Biochemist: The target is DUF1573 domain-containing protein: MKKLLLLGLILFAGANLAKAQSAEFKFEKEVHDFGKIKEGVVATYDFKFTNVGDEPLIITNVTAPCGCTVPKWTKEPVKKGETGIVTVSYNSAGRPMPFNKNVTITSNTKTPTKVLYIKGEVEPATKPAGK

The starting antibody Fv, numbered sequentially along each chain, is: VH: QVQLQQSGAELVKPGASVKLSCKASGYDLNDGAMYWVKQRPGQGLEWIGEIIPVIDHANFNEKFKSKATLTVDKSSSTAYMQLSSLTSEDSAVYYCTRNAYDMYWGQGTLVTVSA VL: DIQMTQSPASLSVSVGETVTITCRASENIDDFLAWYQQKQGKSPQLLVYATSYLADGVPSRFSGSGSGTQYSLKINSLQSEDFGSYYCQHNYDRPVTFGGGTKLEIK

Backbone model:
Amino acid sequence: MKKLLLLGLILFAGANLAKAQSAEFKFEKEVHDFGKIKEGVVATYDFKFTNVGDEPLIITNVTAPCGCTVPKWTKEPVKKGETGIVTVSYNSAGRPMPFNKNVTITSNTKTPTKVLYIKGEVEPATKPAGK
Amino acid sequence: QVQLQQSGAELVKPGASVKLSCKASGYDLNDGAMYWVKQRPGQGLEWIGEIIPVIDHANFNEKFKSKATLTVDKSSSTAYMQLSSLTSEDSAVYYCTRNAYDMYWGQGTLVTVSA
Amino acid sequence: DIQMTQSPASLSVSVGETVTITCRASENIDDFLAWYQQKQGKSPQLLVYATSYLADGVPSRFSGSGSGTQYSLKINSLQSEDFGSYYCQHNYDRPVTFGGGTKLEIK
Repeated sequence: MKKLLLLGLILFAGANLAKAQSAEFKFEKEVHDFGKIKEGVVATYDFKFTNVGDEPLIITNVTAPCGCTVPKWTKEPVKKGETGIVTVSYNSAGRPMPFNKNVTITSNTKTPTKVLYIKGEVEPATKPAGK
Repeated sequence: QVQLQQSGAELVKPGASVKLSCKASGYDLNDGAMYWVKQRPGQGLEWIGEIIPVIDHANFNEKFKSKATLTVDKSSSTAYMQLSSLTSEDSAVYYCTRNAYDMYWGQGTLVTVSA
Repeated sequence: DIQMTQSPASLSVSVGETVTITCRASENIDDFLAWYQQKQGKSPQLLVYATSYLADGVPSRFSGSGSGTQYSLKINSLQSEDFGSYYCQHNYDRPVTFGGGTKLEIK
């Protein structure tokens, strides 16, 4: 009886300590499909999140794998229960092919490296190249 | 038809600033990025930076980050580049170009910095 | 920064010859490469984008190829109107950079 109660107390205390000192993302959506877009469009999507953790959420950086993808994000600390945005844009100019791109969010959350995805298909402009 | 009409030639003194304009017609500025490119006489092309109007964001070549400021006035469909603290090294033709597969270029603006 | 090494720096050739201009990127640019022609006193004009897509109105004697770090522009049966300067450009990452250029002179 005493040994089972002691083991339960240790596990509970350990879990509570880890949870009590962090910010935490909750995204409505982590993948966005633009579908078919015309070549030349800068397609943009706002990934909205809520801070469901106990500390203010700070995004320190958002990076992309190429210049084709441009992130913009909430710079201010996001308080507990409040929302922030990571905007991701894809410039389809000169890129007449399907895409699947990511952005990597660095933050003070329990998921210090969080990844979001965008995808779509690019329709060549109405003036197709001489192919 | 897409057109990019750039402002006229500038003759300016060292230490001054100049603001160049690039008026777009035939497309919506929000449909792409605008590049700015420098070409000194007898030399190649240098990318200064870009402005992405739909998200109100600019990216710069680090070489030009303290030299150039990029803005847009969406109501007039006009992009602007301001060059500050001009020196003789800034004497060049400056192009605006739409970053699209059809890559429309303005006619260029000659800036001459002369004491 | 991704450096674009373009060669040759200049060529003097006759009408009807075939010319190849090369461009080497210092790292992979994933086919995000364009070629421009610039006539003296004019703005650059797009020839090829995404390595091999020919821009509207560009004659079929122009072609682009390559992958990874190695790219080429080929001009078959060179015409007198083809003289000028040629530049490669990547838009894979920032800063966007251009090759040093190739001056093509026609005899």

Structural biologist: All the structures and binding outcomes here are computed, not measured.

Biochemist: True or false: A to G at heavy-chain position 100, in CDR-H3, makes a weaker binder.

Structural biologist: The starting design has no reliable pose, so alanine's contacts are unknown. False: predicted binding strengthens, and this variant becomes the baseline. Glycine makes no consistent target contact, so it may help through loop shape.

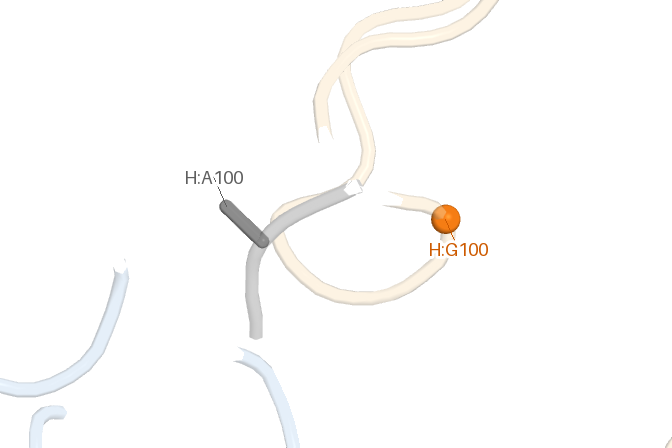
Heavy-chain A to G at position 100, with the old binder overlaid on the new pose: old side chain gray, new orange, and target residues blue, though none is close enough here. Each close-up shows one of several predicted models, with close polar atoms joined by dashes; only those that persist from model to model count as bonds in the text.

Biochemist: True or false: relative to the baseline, N to L at light-chain position 91, in CDR-L3, would favor binding.

Structural biologist: Asparagine's backbone hydrogen-bonds to target R95. False; it is predicted to disfavor binding. That bond survives, but the pose shifts, trading heavy-chain contacts with target V42, T44 and K72 for others. This site may need a polar side chain.

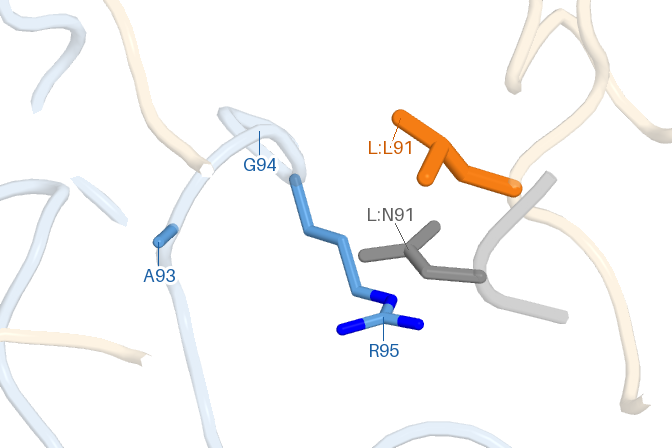
Light-chain N to L at position 91, beside target A93, G94 and R95.

Biochemist: Rate Y to E at heavy-chain position 101 with Y to H at light-chain position 53: helps, hurts, or neutral?

Structural biologist: The first tyrosine touches target A93 and G94; the second, in CDR-L2, meets P96, K127 and P128. Hurts badly, in the prediction. No reliable pose emerges, and this variant cannot separate the swaps.

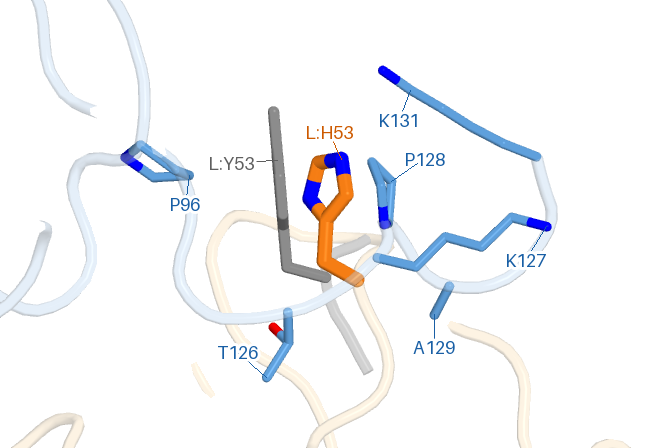
Light-chain Y to H at position 53, overlaid on the earlier pose near target P96, K127 and P128.

Biochemist: If built, would a variant pairing heavy-chain Y to E at position 101 with H to Y at position 57 beat the baseline?

Structural biologist: The tyrosine meets target A93 and G94; the CDR-H2 histidine meets V70. Most likely, yes, by the prediction, so both carry forward. Glutamate retains target G94 and the new tyrosine retains V70, while contacts with T44 and G67 are lost elsewhere. The contacts don't explain the gain, but it casts suspicion on the light-chain swap in the previous variant.

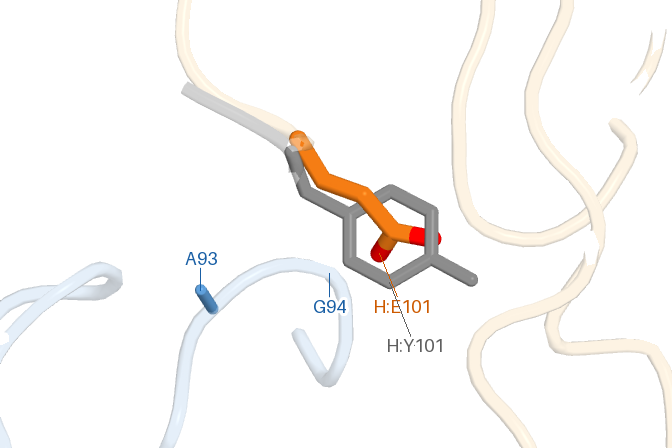
Heavy-chain Y to E at position 101, beside target A93 and G94.

Biochemist: True or false: A to M at heavy-chain position 33, in CDR-H1, weakens binding.

Structural biologist: Alanine just grazes target V42 and N91. True, predicted binding is much weaker. No dependable pose remains; methionine may be too long for the space.

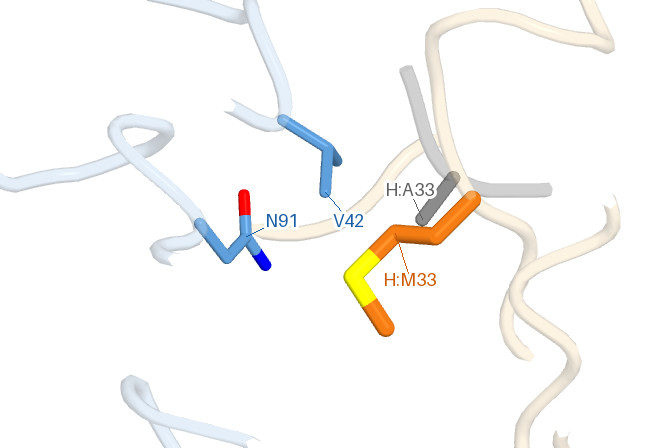
Heavy-chain A to M at position 33, near target V42 and N91.

Biochemist: True or false: L to F at light-chain position 54, in CDR-L2, would favor binding.

Structural biologist: Leucine rests against target A129. False; predicted binding is essentially unaffected, so leucine stays. Phenylalanine makes no lasting contact, though light-chain A55 now reaches target K127, perhaps offsetting the losses.

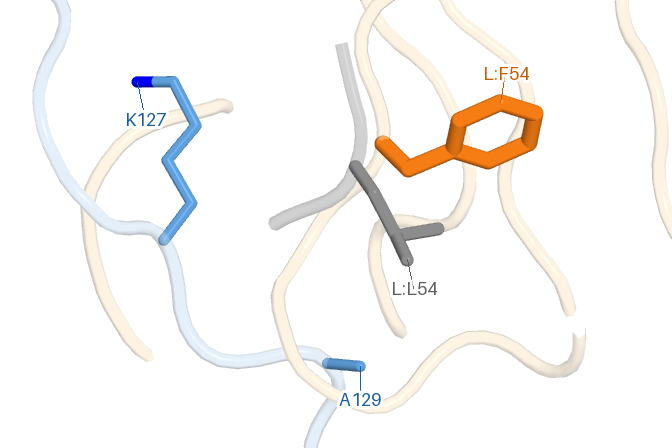
Light-chain L to F at position 54, near target K127 and A129.

Biochemist: How do you rate E to F at heavy-chain position 101?

Structural biologist: Glutamate lies against target G94. The swap hurts predicted binding. Phenylalanine keeps that contact, but light-chain N91 loses its hydrogen bond to target A93, and heavy-chain I55 leaves target V70. A new backbone bond to target G67 apparently cannot compensate.

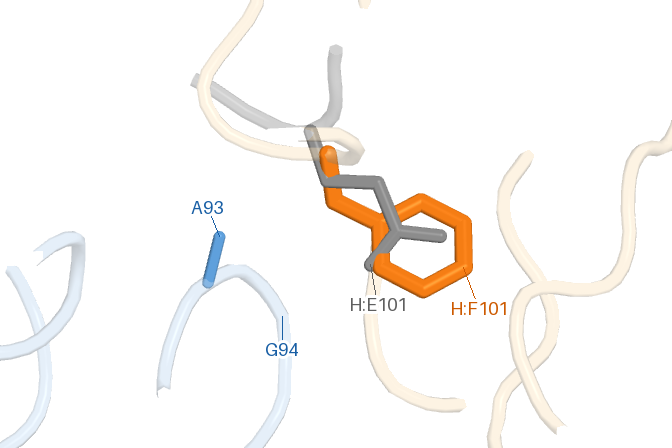
Heavy-chain E to F at position 101, beside target A93 and G94.

Biochemist: Would R to A at light-chain position 94, in CDR-L3, beat the baseline?

Structural biologist: Arginine leans on target G67. Probably not; it is predicted to fall short. Alanine seems too short to keep that contact, and heavy-chain N99 also lets go of target G40 and A93.

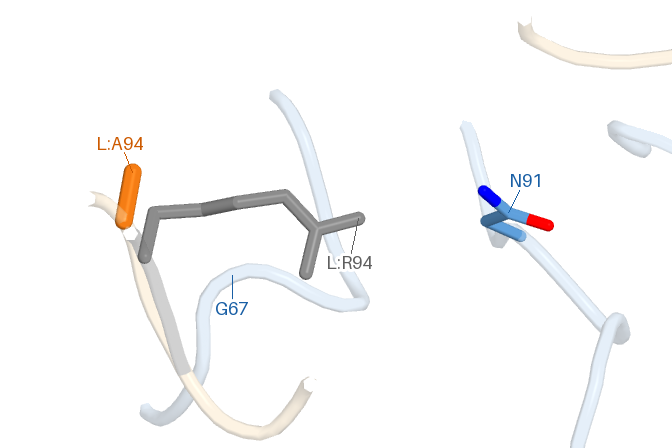
Light-chain R to A at position 94, near target G67 and N91.

Biochemist: True or false: light-chain A to G at position 50 plus Y to A at position 53 weakens binding.

Structural biologist: Both original residues touch target P96, and tyrosine also covers P128. True, predicted binding drops sharply. No trustworthy pose remains, possibly because trimming both removes the surface those prolines rest on.

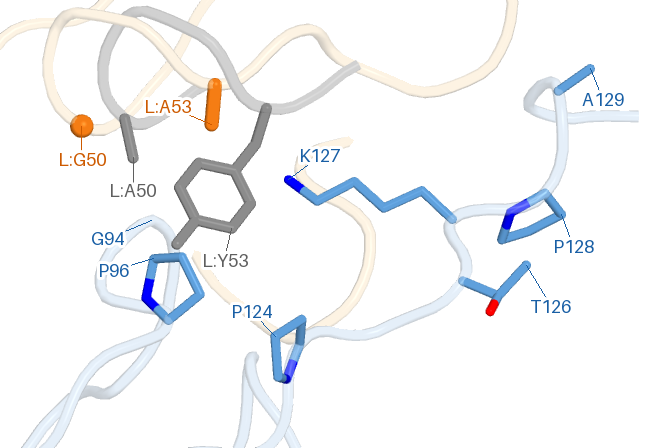
Light-chain A to G at position 50 and Y to A at position 53, near target P96 and P128.

Biochemist: True or false: Y to T at light-chain position 53, alone, would favor binding.

Structural biologist: Again, tyrosine covers target P96 and P128. False; the prediction strongly disfavors it. The antibody cannot be placed reliably, as in every variant replacing this tyrosine. Its broad ring probably stacks against prolines better than smaller side chains can.

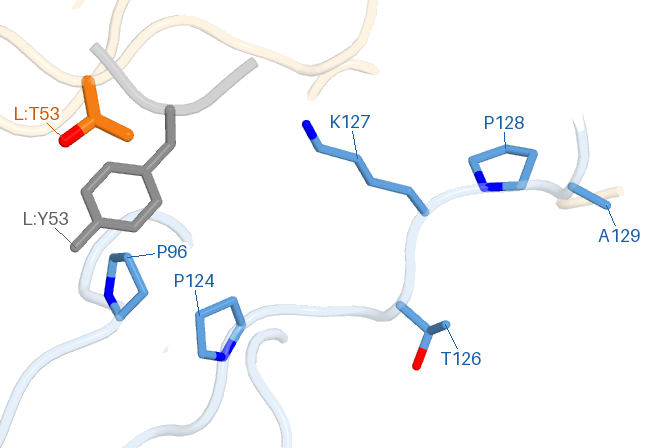
Light-chain Y to T at position 53, near target P96, P124 and P128.

Biochemist: Rate G to Y at heavy-chain position 32, in CDR-H1.

Structural biologist: Glycine only brushes target G40 and V42. The swap helps predicted binding and joins the baseline. Tyrosine lies across target G40 and V41, plausibly filling empty space, while heavy-chain E101 trades target G94 for E39 and A125.

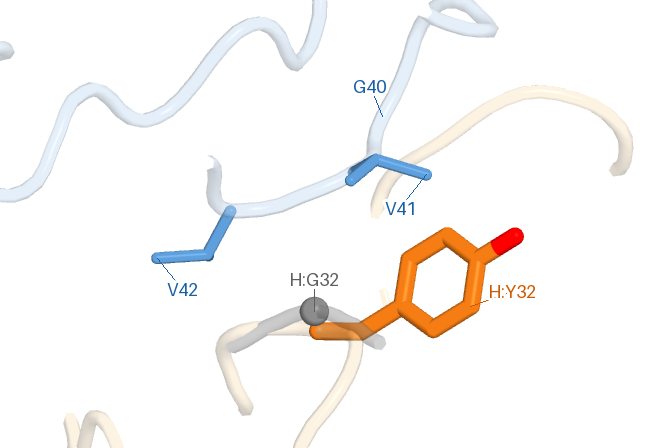
Heavy-chain G to Y at position 32, beside target G40, V41 and V42.

Biochemist: If built, would heavy-chain M to L at position 34 with I to L at position 52 beat the baseline?

Structural biologist: Methionine has no stable target contact; isoleucine, in CDR-H2, touches target V42. Most likely, yes, as modelled, and both are kept. Heavy-chain L52 bridges target V42 and V70, and heavy-chain V54 regains target T44. Better hydrophobic coverage may explain it, though heavy-chain L34 could contribute indirectly.

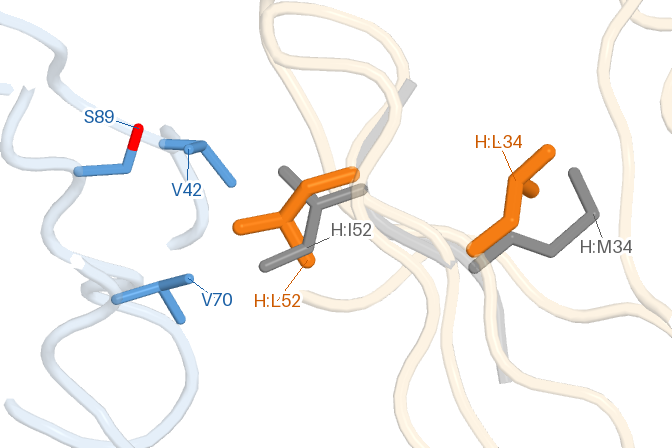
Heavy-chain M to L at position 34 and I to L at position 52, with target V42, V70 and S89.

Biochemist: True or false: G to N at heavy-chain position 100 with A to L at light-chain position 50 weakens binding.

Structural biologist: Glycine skims target E39, G40 and A93; alanine meets P96. True, predicted binding is far weaker. Leucine adds target M97, but heavy-chain contacts with target E39, T44 and A125 disappear. Either larger side chain could be crowding the interface.

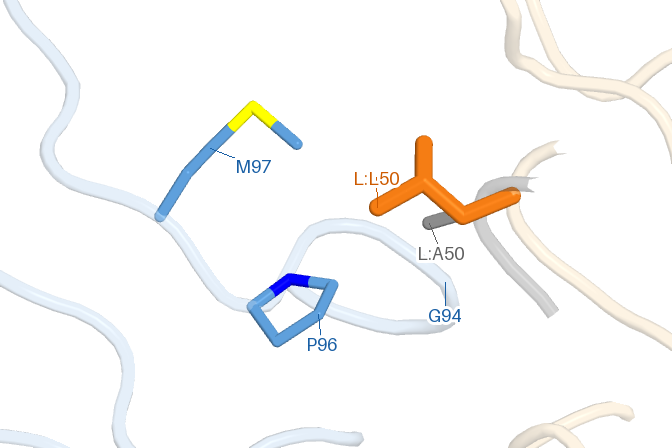
Light-chain A to L at position 50, beside target G94, P96 and M97.

Biochemist: True or false: heavy-chain A to I at position 33 with Y to R at position 57 would favor binding.

Structural biologist: Alanine grazes target V42 and N91; tyrosine covers V70. False; predicted binding suffers greatly. Isoleucine reaches target N91 and arginine hydrogen-bonds to P71's backbone, but other contacts with target T44, V70 and E39 vanish. Bulk at position 33 is again suspect, though not isolated here.

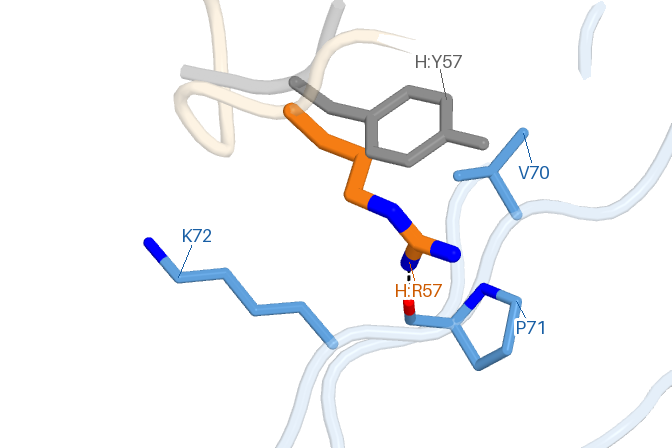
Heavy-chain Y to R at position 57, beside target V70, P71 and K72.

Biochemist: Rate N to P at heavy-chain position 99 with F to L at light-chain position 32.

Structural biologist: The CDR-H3 asparagine touches target A93; the CDR-L1 phenylalanine meets R95 and M97. The pair helps predicted binding and is kept. Proline retains target A93 and leucine R95, while heavy-chain Y32 and Y35 gain hydrogen bonds to target K38 and N91, respectively. Proline may stiffen the loop, but either swap could be responsible.

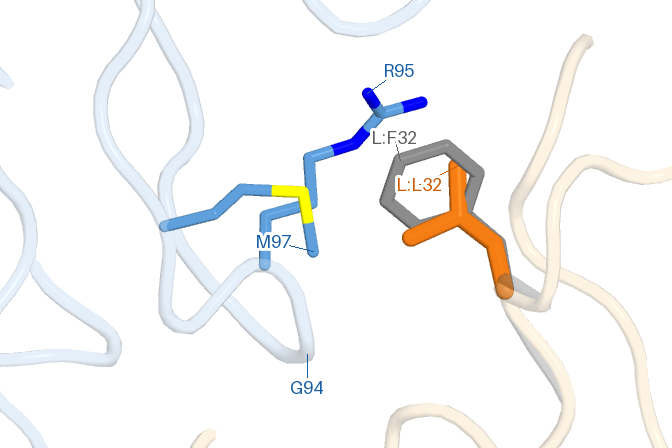
Light-chain F to L at position 32, near target G94, R95 and M97.

Biochemist: Which design is best overall?

Structural biologist: That last variant, predicted to bind far better than the start: VH: QVQLQQSGAELVKPGASVKLSCKASGYDLNDYALYWVKQRPGQGLEWIGEILPVIDYANFNEKFKSKATLTVDKSSSTAYMQLSSLTSEDSAVYYCTRPGEDMYWGQGTLVTVSA VL: DIQMTQSPASLSVSVGETVTITCRASENIDDLLAWYQQKQGKSPQLLVYATSYLADGVPSRFSGSGSGTQYSLKINSLQSEDFGSYYCQHNYDRPVTFGGGTKLEIK

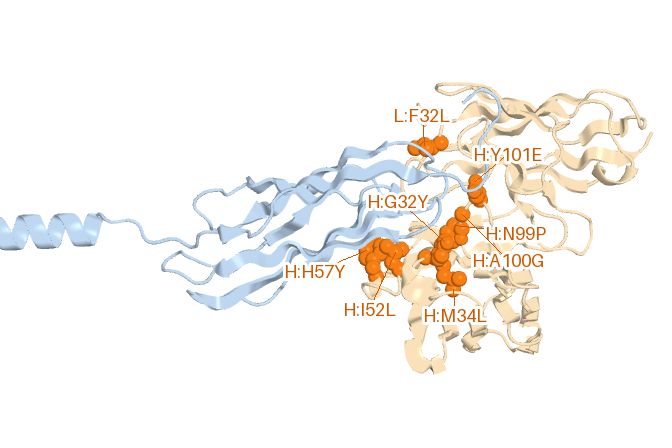
The final complex, target pale blue and binder pale orange, with changed side chains as orange spheres.

Biochemist: What does this target want from a binder?

Structural biologist: The predictions favor hydrophobic or aromatic side chains at heavy-chain positions 52, 54, 55 and 57, over target V42, T44 and V70. They favor tyrosine at light-chain 53 against the target's prolines, and at heavy-chain 32 against target G40 and V41.

Polar contacts complete the modelled interface: heavy-chain D102 forms a salt bridge with target K38, light-chain N91 hydrogen-bonds to target A93 and R95, and light-chain D93 and R94 engage target G67. At heavy-chain 101, glutamate is favored over phenylalanine.

The predictions argue against replacing light-chain Y53 or N91, shortening light-chain R94, or enlarging heavy-chain A33. Small residues also look safer at heavy-chain 100 and light-chain 50, although the evidence against bulk there comes mainly from a paired swap.